Editing a minibinder against an HTH LytTR-type domain-containing protein

Our target is an HTH LytTR-type domain-containing protein from Spirosomataceae.

The target sequence is: MKSMETIKLGGRMVAQPHDLIALKADMNYTTIIFRNGTRKIVATTLKKLEQRLEPFGFYRTHKNAMVNVDDVKGLVRRGNCVSVTLKNKQQFEVSRRRLEALEVLLQK

The starting binder, our first baseline, is: DEEDLDEEEFYATMKDLFKKARSKARAAYFDENGGTGTVIDKNGNELTIIYDKDKDSPKSRRIFARFVKRVLRRL

Folding the sequences together gives this model.
Amino acid sequence: MKSMETIKLGGRMVAQPHDLIALKADMNYTTIIFRNGTRKIVATTLKKLEQRLEPFGFYRTHKNAMVNVDDVKGLVRRGNCVSVTLKNKQQFEVSRRRLEALEVLLQK
Amino acid sequence: DEEDLDEEEFYATMKDLFKKARSKARAAYFDENGGTGTVIDKNGNELTIIYDKDKDSPKSRRIFARFVKRVLRRL
Repeated sequence: MKSMETIKLGGRMVAQPHDLIALKADMNYTTIIFRNGTRKIVATTLKKLEQRLEPFGFYRTHKNAMVNVDDVKGLVRRGNCVSVTLKNKQQFEVSRRRLEALEVLLQK
Repeated sequence: DEEDLDEEEFYATMKDLFKKARSKARAAYFDENGGTGTVIDKNGNELTIIYDKDKDSPKSRRIFARFVKRVLRRL
């Protein structure tokens, strides 16, 4: 069931959460990655965007990354490091503190 | 070390950066009214870079200009 609600991204931009697949912090900015391949870079912090997106099935995997759980294909382990791979084939870091809860979310 | 930018220096810098980026992209432009830069890269992917006009200051302009230069260099 897709929500028609929008959330604020910053700079007067809004988006429907189901259009977003991942967000990545870079310096003082957040890159917002859309399902259609478009990217938008805003000054809004990942922390603020997490608060707005958390009700819509997004999960903060790392201090610098947040993903739409519906778009996760799997986990990749390299030594002590874990990443998620998304449908768009991008990979994002998963911190140790966040891994257990993410694995529970993905069991379904 | 880059200096803080007044409004005229800022927009001249943005215009120059996006103009130079056109050699690496299908399109690149900066809309001064909206504070929005847009790039269509050589693969056809759209990138939009948004300046926060609500927190506009000479320092925020310098930081933004540095960031935009980094992003456009990596096209």

Every structure and binding outcome here is a computational estimate, and none has been measured.

We begin with Tyr29Lys in the binder's first strand and Ser57Asp in a loop. Neither original residue keeps steady contact with the target. Predicted binding goes down, and the mutant has no reliable docked arrangement. The contacts don't explain this, though a disturbed binder fold might.

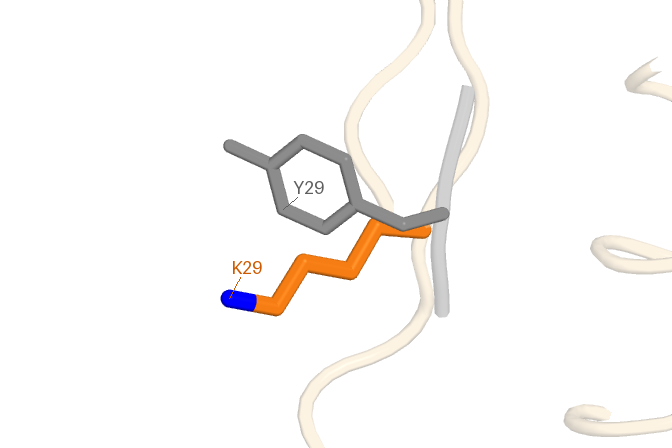
Binder edit Tyr29Lys has no target residue near enough to draw; close-ups show old side chains in gray, new ones in orange and target residues in blue. Here and below, any dashes link polar atoms that lie close in one sampled model; only those that persist from model to model count as bonds in the text.

Next comes Ser23Lys, in the first helix, where the serine has no lasting target contact. This mutant should bind about as avidly as the baseline. The lysine finds no partner either, so we keep serine.

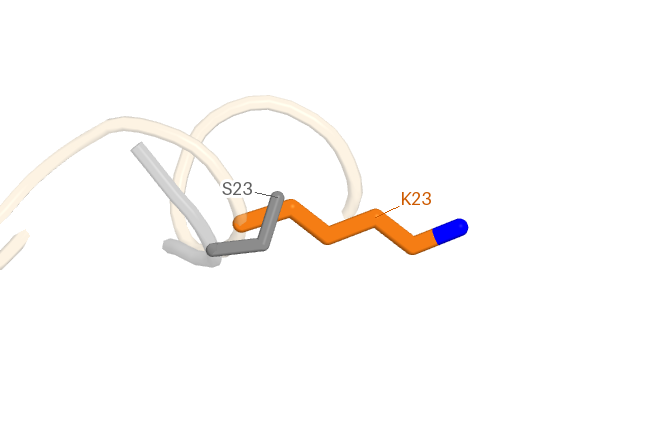
Binder edit Ser23Lys, with no target residue close enough to show.

Now take Ile50Phe, Asp52Trp and Phe67Leu. Ile50, in the third strand, lies against target Gly11, Met13 and Val42 and pairs its backbone with target Ile41. Asp52, in a loop, grazes target Ala43, while Phe67, in the second helix, rests on target Asp26, Tyr29 and Ile41. The predicted hold loosens sharply, leaving no dependable pose. The new aromatic rings may crowd the interface, but we cannot separate the edits.

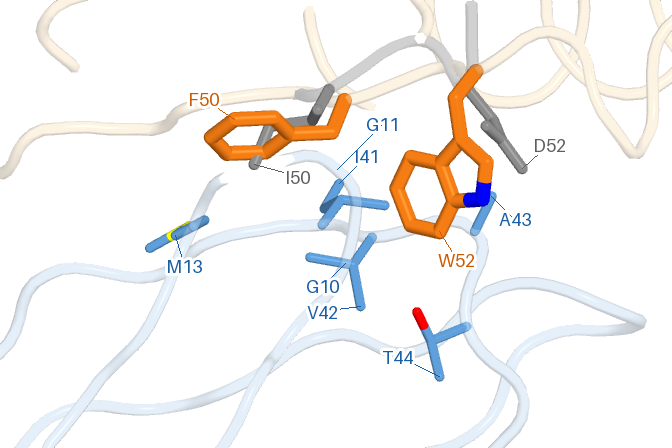
Binder edits Ile50Phe and Asp52Trp beside target Gly11, Met13, Val42 and Ala43.

Asp52Gly alone removes the side chain that brushes target Ala43. Computed binding drops steeply, and the docking becomes uncertain. So faint a contact hardly accounts for that; perhaps aspartate helps shape the loop, which glycine would make floppier.

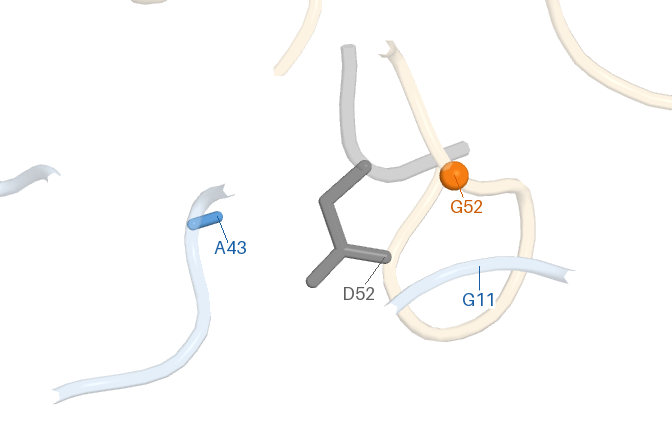
Binder edit Asp52Gly near target Gly11 and Ala43.

Ile63Met and Phe67Asp both sit in the second helix. Ile63 skims target Asn28 and Tyr29, and Phe67 covers target Asp26, Tyr29 and Ile41. This mutant should bind far less avidly than the baseline, and it has no convincing pose. An acid near target Asp26 could be repelled, although the methionine may contribute.

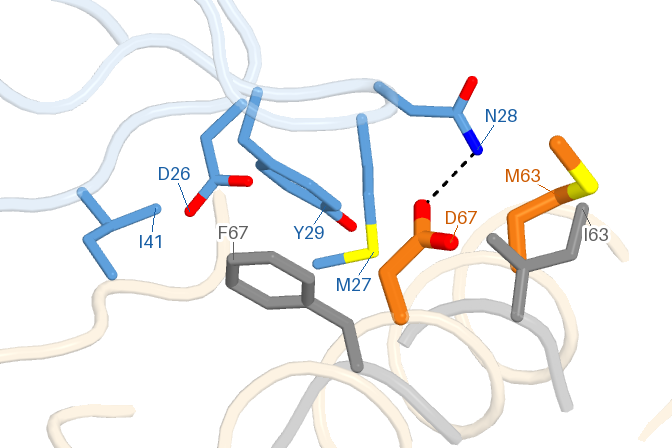
Binder edits Phe67Asp and Ile63Met with target Asp26, Asn28, Tyr29 and Ile41.

We then pair Leu47Tyr with Phe67Asn. Leu47, in the third strand, nestles against target Arg39 and Ile41, and Phe67 meets that isoleucine from the helix. The modelled hold loosens greatly, and the binder cannot be placed with confidence. Altering both neighbours of target Ile41 may spoil the packing around it.

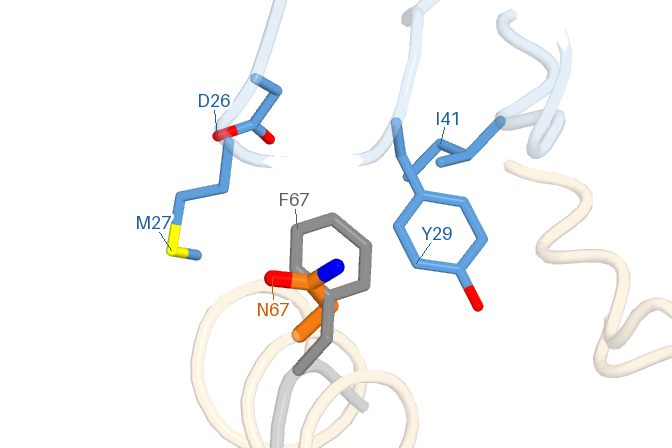
Binder edit Phe67Asn with target Asp26, Met27, Tyr29 and Ile41.

The next mutant combines Arg26Lys, Ile63Asn and Phe67His. Binder Arg26, in the first strand, has no steady target partner; Ile63 grazes target Asn28 and Tyr29; Phe67 rests on target Asp26, Tyr29 and Ile41. Predicted binding goes up, and all three edits enter the baseline. Lys26 stays out of contact, Asn63 brushes target Tyr29, and His67 packs against target Asp26 and Tyr29, giving up Ile41. Histidine keeps a flat ring while adding polarity, which plausibly suits an acid and a tyrosine, but this mutant cannot apportion the credit.

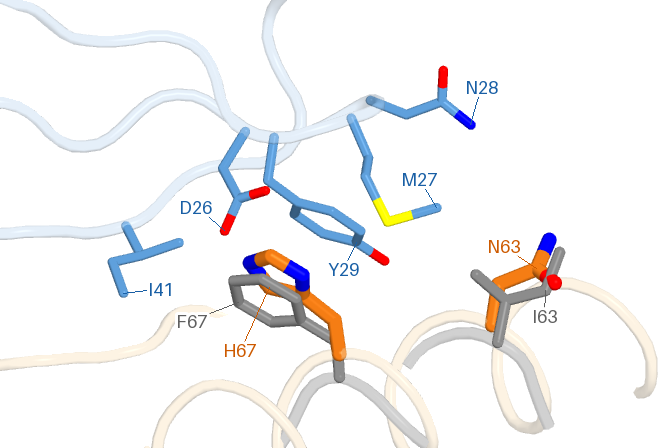
Binder edits Phe67His and Ile63Asn facing target Asp26, Asn28, Tyr29 and Ile41.

Glu46Asp shortens a third-strand residue that leans on target Thr38 and forms a backbone hydrogen bond with target Arg39. The mutant should bind much less avidly than the baseline. Both contacts survive, so they offer no explanation. One possibility is that aspartate, a poor strand former, unsettles the pairing.

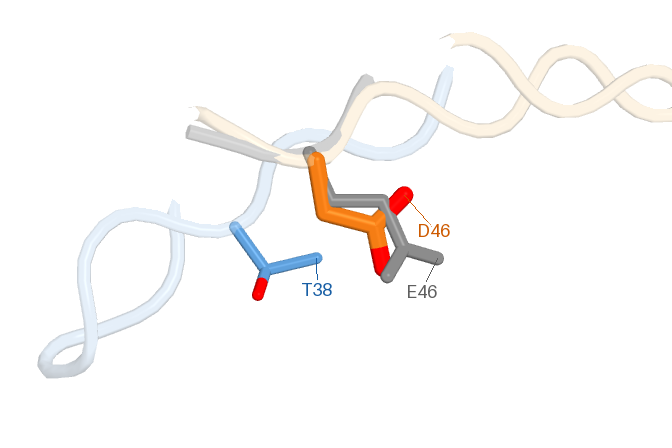
Binder edit Glu46Asp next to target Thr38.

Consider Leu47Met, Ile50Val and Phe64Val. Leu47 contacts target Arg39 and Ile41, Ile50 now lies on target Met13, Lys40 and Val42, and Phe64, in the second helix, meets target Tyr29. The computed hold loosens markedly, with no trustworthy pose. All three remain hydrophobic, which suggests that size and shape matter too.

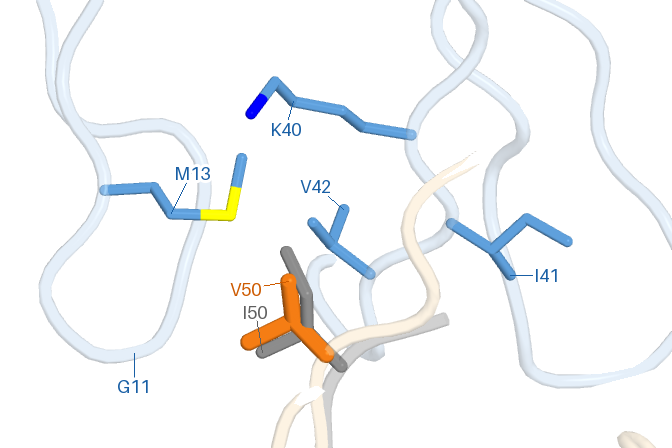
Binder edit Ile50Val among target Gly11, Met13, Lys40, Ile41 and Val42.

Now we have Leu47Trp, Ile49Phe and Asp54Leu. Leu47 and its strand neighbour Ile49 both press on target Ile41, and Asp54, in a loop, forms a salt bridge with target Arg12. Predicted binding falls a long way, and no clear docking emerges. Leucine cannot make that salt bridge, and the larger rings may not fit.

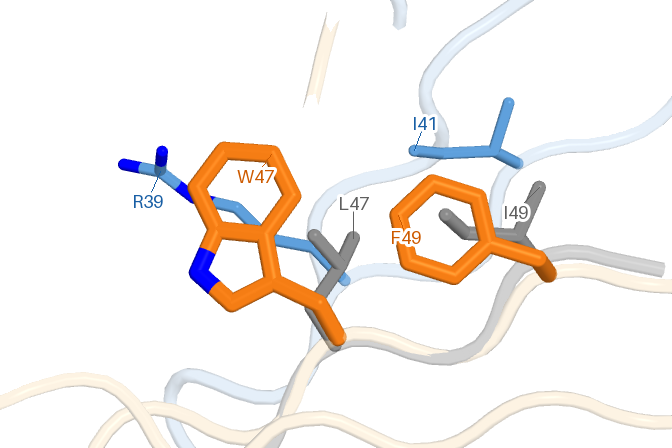
Binder edits Leu47Trp and Ile49Phe with target Arg39 and Ile41.

Asp41His, Leu47Trp and Arg70His come together. Binder Asp41, in the second strand, forms a salt bridge with target Arg39, which Leu47 also touches. Arg70, in the second helix, bridges to target Asp26 and lies against target Met27. This mutant should bind far less avidly, and its placement is unreliable. Mostly neutral histidines would be poor substitutes in these charge pairs, and the tryptophan is again a suspect.

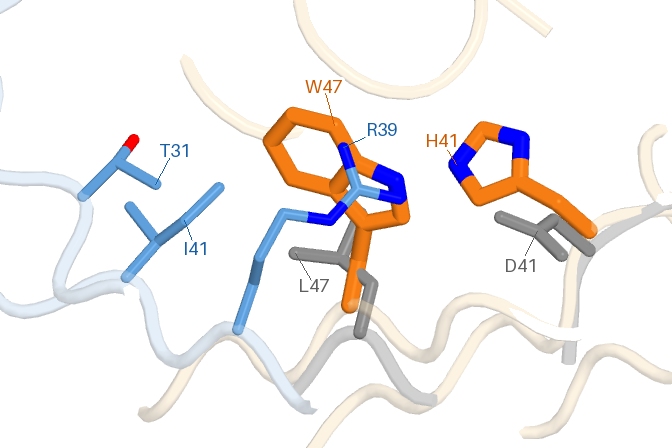
Binder edits Leu47Trp and Asp41His, laid onto the earlier design's pose, with target Thr31, Arg39 and Ile41.

Asn45Thr changes a third-strand residue that only skims target Gly37. The predicted hold is essentially unchanged. Threonine skims the same glycine, while binder Phe64 loses its packing against target Tyr29 at no evident cost. We keep asparagine.

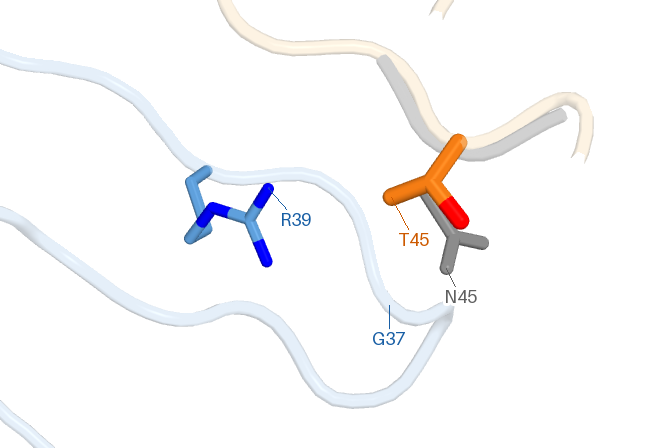
Binder edit Asn45Thr near target Gly37 and Arg39.

Leu47Ile and Ile49Lys alter both strand side chains that rest on target Ile41. Modelled binding goes down heavily, without a credible pose. Lysine brings charge to a hydrophobic contact, and isoleucine branches closer to the backbone than leucine; either could be responsible.

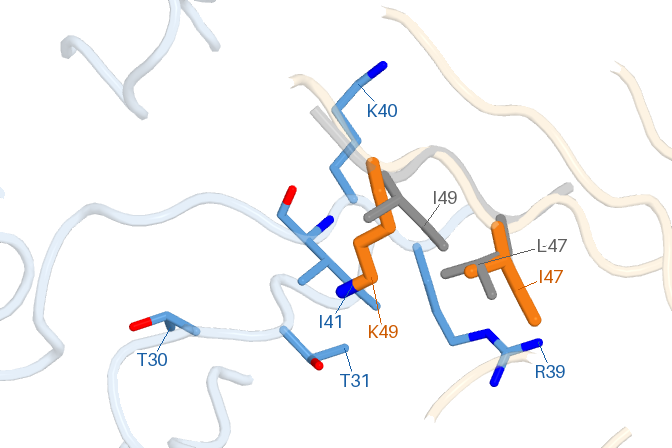
Binder edits Leu47Ile and Ile49Lys, laid onto the earlier design's pose, with target Arg39, Lys40 and Ile41.

Asp6Ser and Tyr51Phe change two loop residues with no steady target contact. This mutant should bind more avidly than the baseline, and we carry both edits forward. Ser6 remains out of contact, Phe51 just reaches target Gly11, and binder Phe64 slips from its packing on target Tyr29. These small shifts don't explain the gain, and neither edit is tested alone.

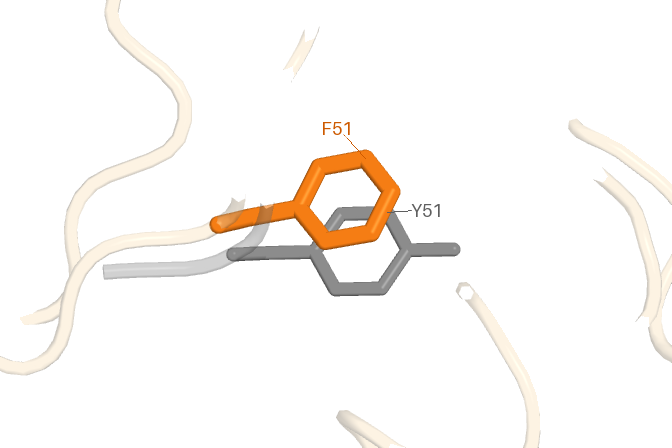
Binder edit Tyr51Phe, with no target residue within drawing range.

Next are Ile50Val, Asn63Arg and His67Phe. Ile50 contacts target Gly11, Met13, Lys40 and Val42, Asn63 grazes target Tyr29, and His67 packs against that tyrosine. The expected hold loosens considerably. Val50 keeps the backbone pairing but loses target Gly11 and Lys40, and binder Asp54 loses its salt bridge to target Arg12. Arg63 only brushes the tyrosine. Phe67 regains target Ile41, and binder Asn45 and Phe64 settle against target Gly37 and Tyr29, respectively. The added packing apparently cannot offset the other changes.

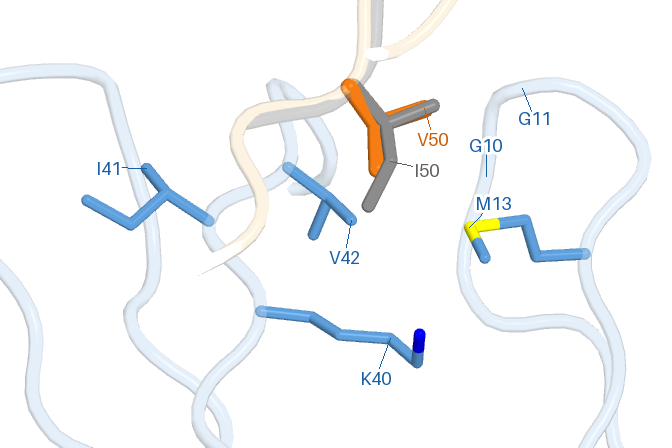
Binder edit Ile50Val with target Gly11, Met13, Lys40 and Val42.

We turn to Arg22Glu and Glu46Thr. Arg22, in the first helix, has no regular target partner, while Glu46 touches target Thr38 and pairs with the backbone of target Arg39. Predicted binding stays about where it is, so the baseline stands. Glu22 makes no steady contact. Thr46 keeps the backbone bond but loses target Thr38, and binder Asp41 loses its salt bridge. Threonine favors strands, which may be why it seems tolerated where aspartate is not.

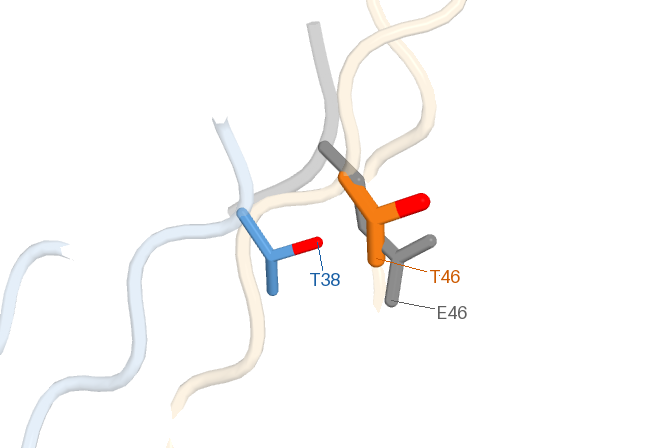
Binder edit Glu46Thr beside target Thr38.

Asp41Glu, Leu47Tyr and Ile50Leu change the binder's salt bridge to target Arg39, its leucine on target Arg39 and Ile41, and its isoleucine over target Met13 and Val42. The mutant should bind far less avidly, and it finds no secure pose. Two edits look conservative, but this surface may demand precise shapes, or the tyrosine alone may be too large.

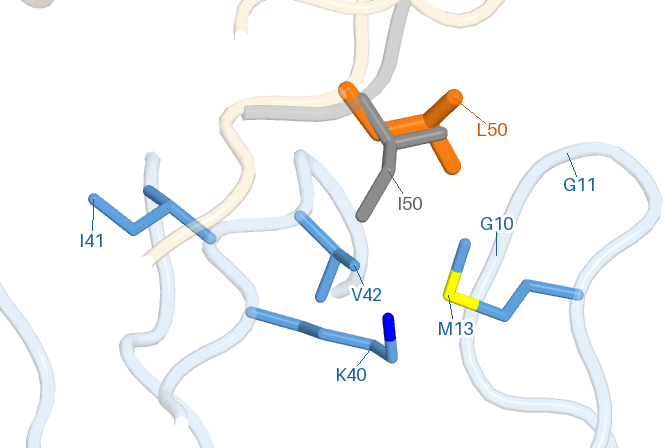
Binder edit Ile50Leu surrounded by target Gly11, Met13, Lys40, Ile41 and Val42.

Asn63Ile restores the starting residue where asparagine grazes target Tyr29. The predicted hold loosens. Isoleucine brushes target Asn28 and Tyr29 without packing firmly. This single edit supports a role for Asn63 in the earlier gain, perhaps because a small polar side chain suits this lightly contacting edge.

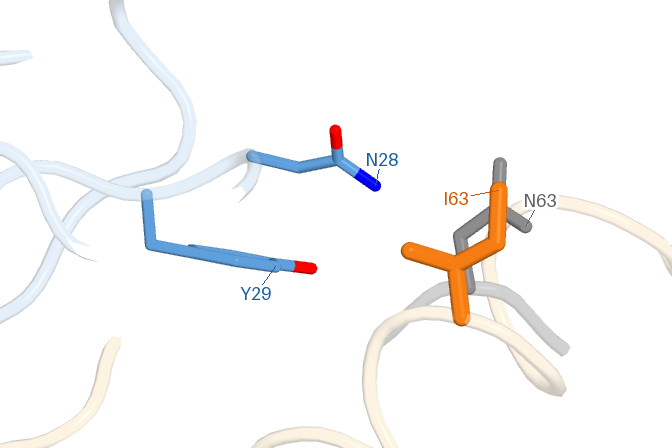
Binder edit Asn63Ile near target Asn28 and Tyr29.

Phe64His replaces a helix residue that by now only skims target Tyr29. Computed binding goes up, and the mutant becomes the baseline. Histidine touches the tyrosine just as lightly, so its own contact does not explain the gain. A more polar ring may be more comfortable in a loosely packed spot.

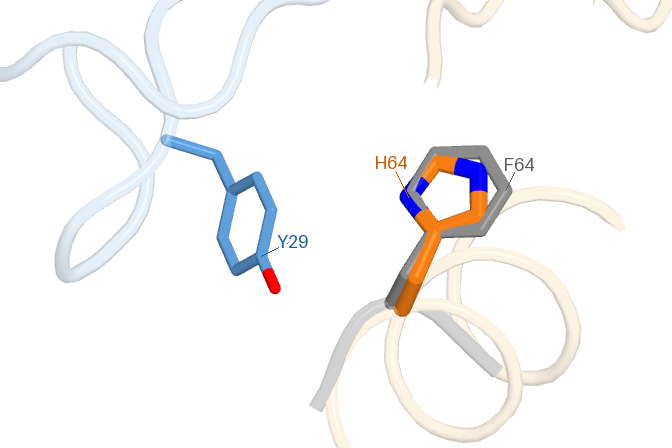
Binder edit Phe64His beside target Tyr29.

That gives us the best design overall, carrying Asp6Ser, Arg26Lys, Tyr51Phe, Ile63Asn, Phe64His and Phe67His. It has a confidently modelled interface and is predicted to bind far better than the start.

Its sequence is: DEEDLSEEEFYATMKDLFKKARSKAKAAYFDENGGTGTVIDKNGNELTIIFDKDKDSPKSRRNHARHVKRVLRRL

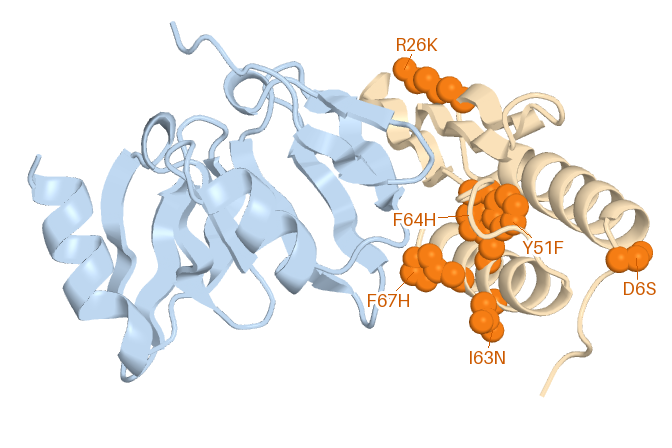
The whole final complex, with the target pale blue, the binder pale orange and side chains that differ from the start as orange spheres.

So what does this target want? The predictions favor a binder strand that pairs, through residues 46, 48 and 50, with the backbone of target Arg39 and Ile41. They favor aliphatic side chains around it: binder Leu47, Ile49 and Val71 on target Ile41, and Ile50 on target Met13, Lys40 and Val42. Every mutant altering 47, 49 or 50 fares far worse, though always with other edits present.

Around that core, the best model matches charges: binder Asp41 with target Arg39, Asp54 with target Arg12, and Arg70 and Arg74 with target Asp26. Near target Tyr29, the predictions favor polar residues, with asparagine at 63 and histidine at 64 each supported by a single edit, and histidine at 67 only in combination. They argue against aspartate at 46, glycine in place of Asp52 and, less directly, against bulky rings or charge at the strand's hydrophobic positions and Leu, Asp or Asn at 67.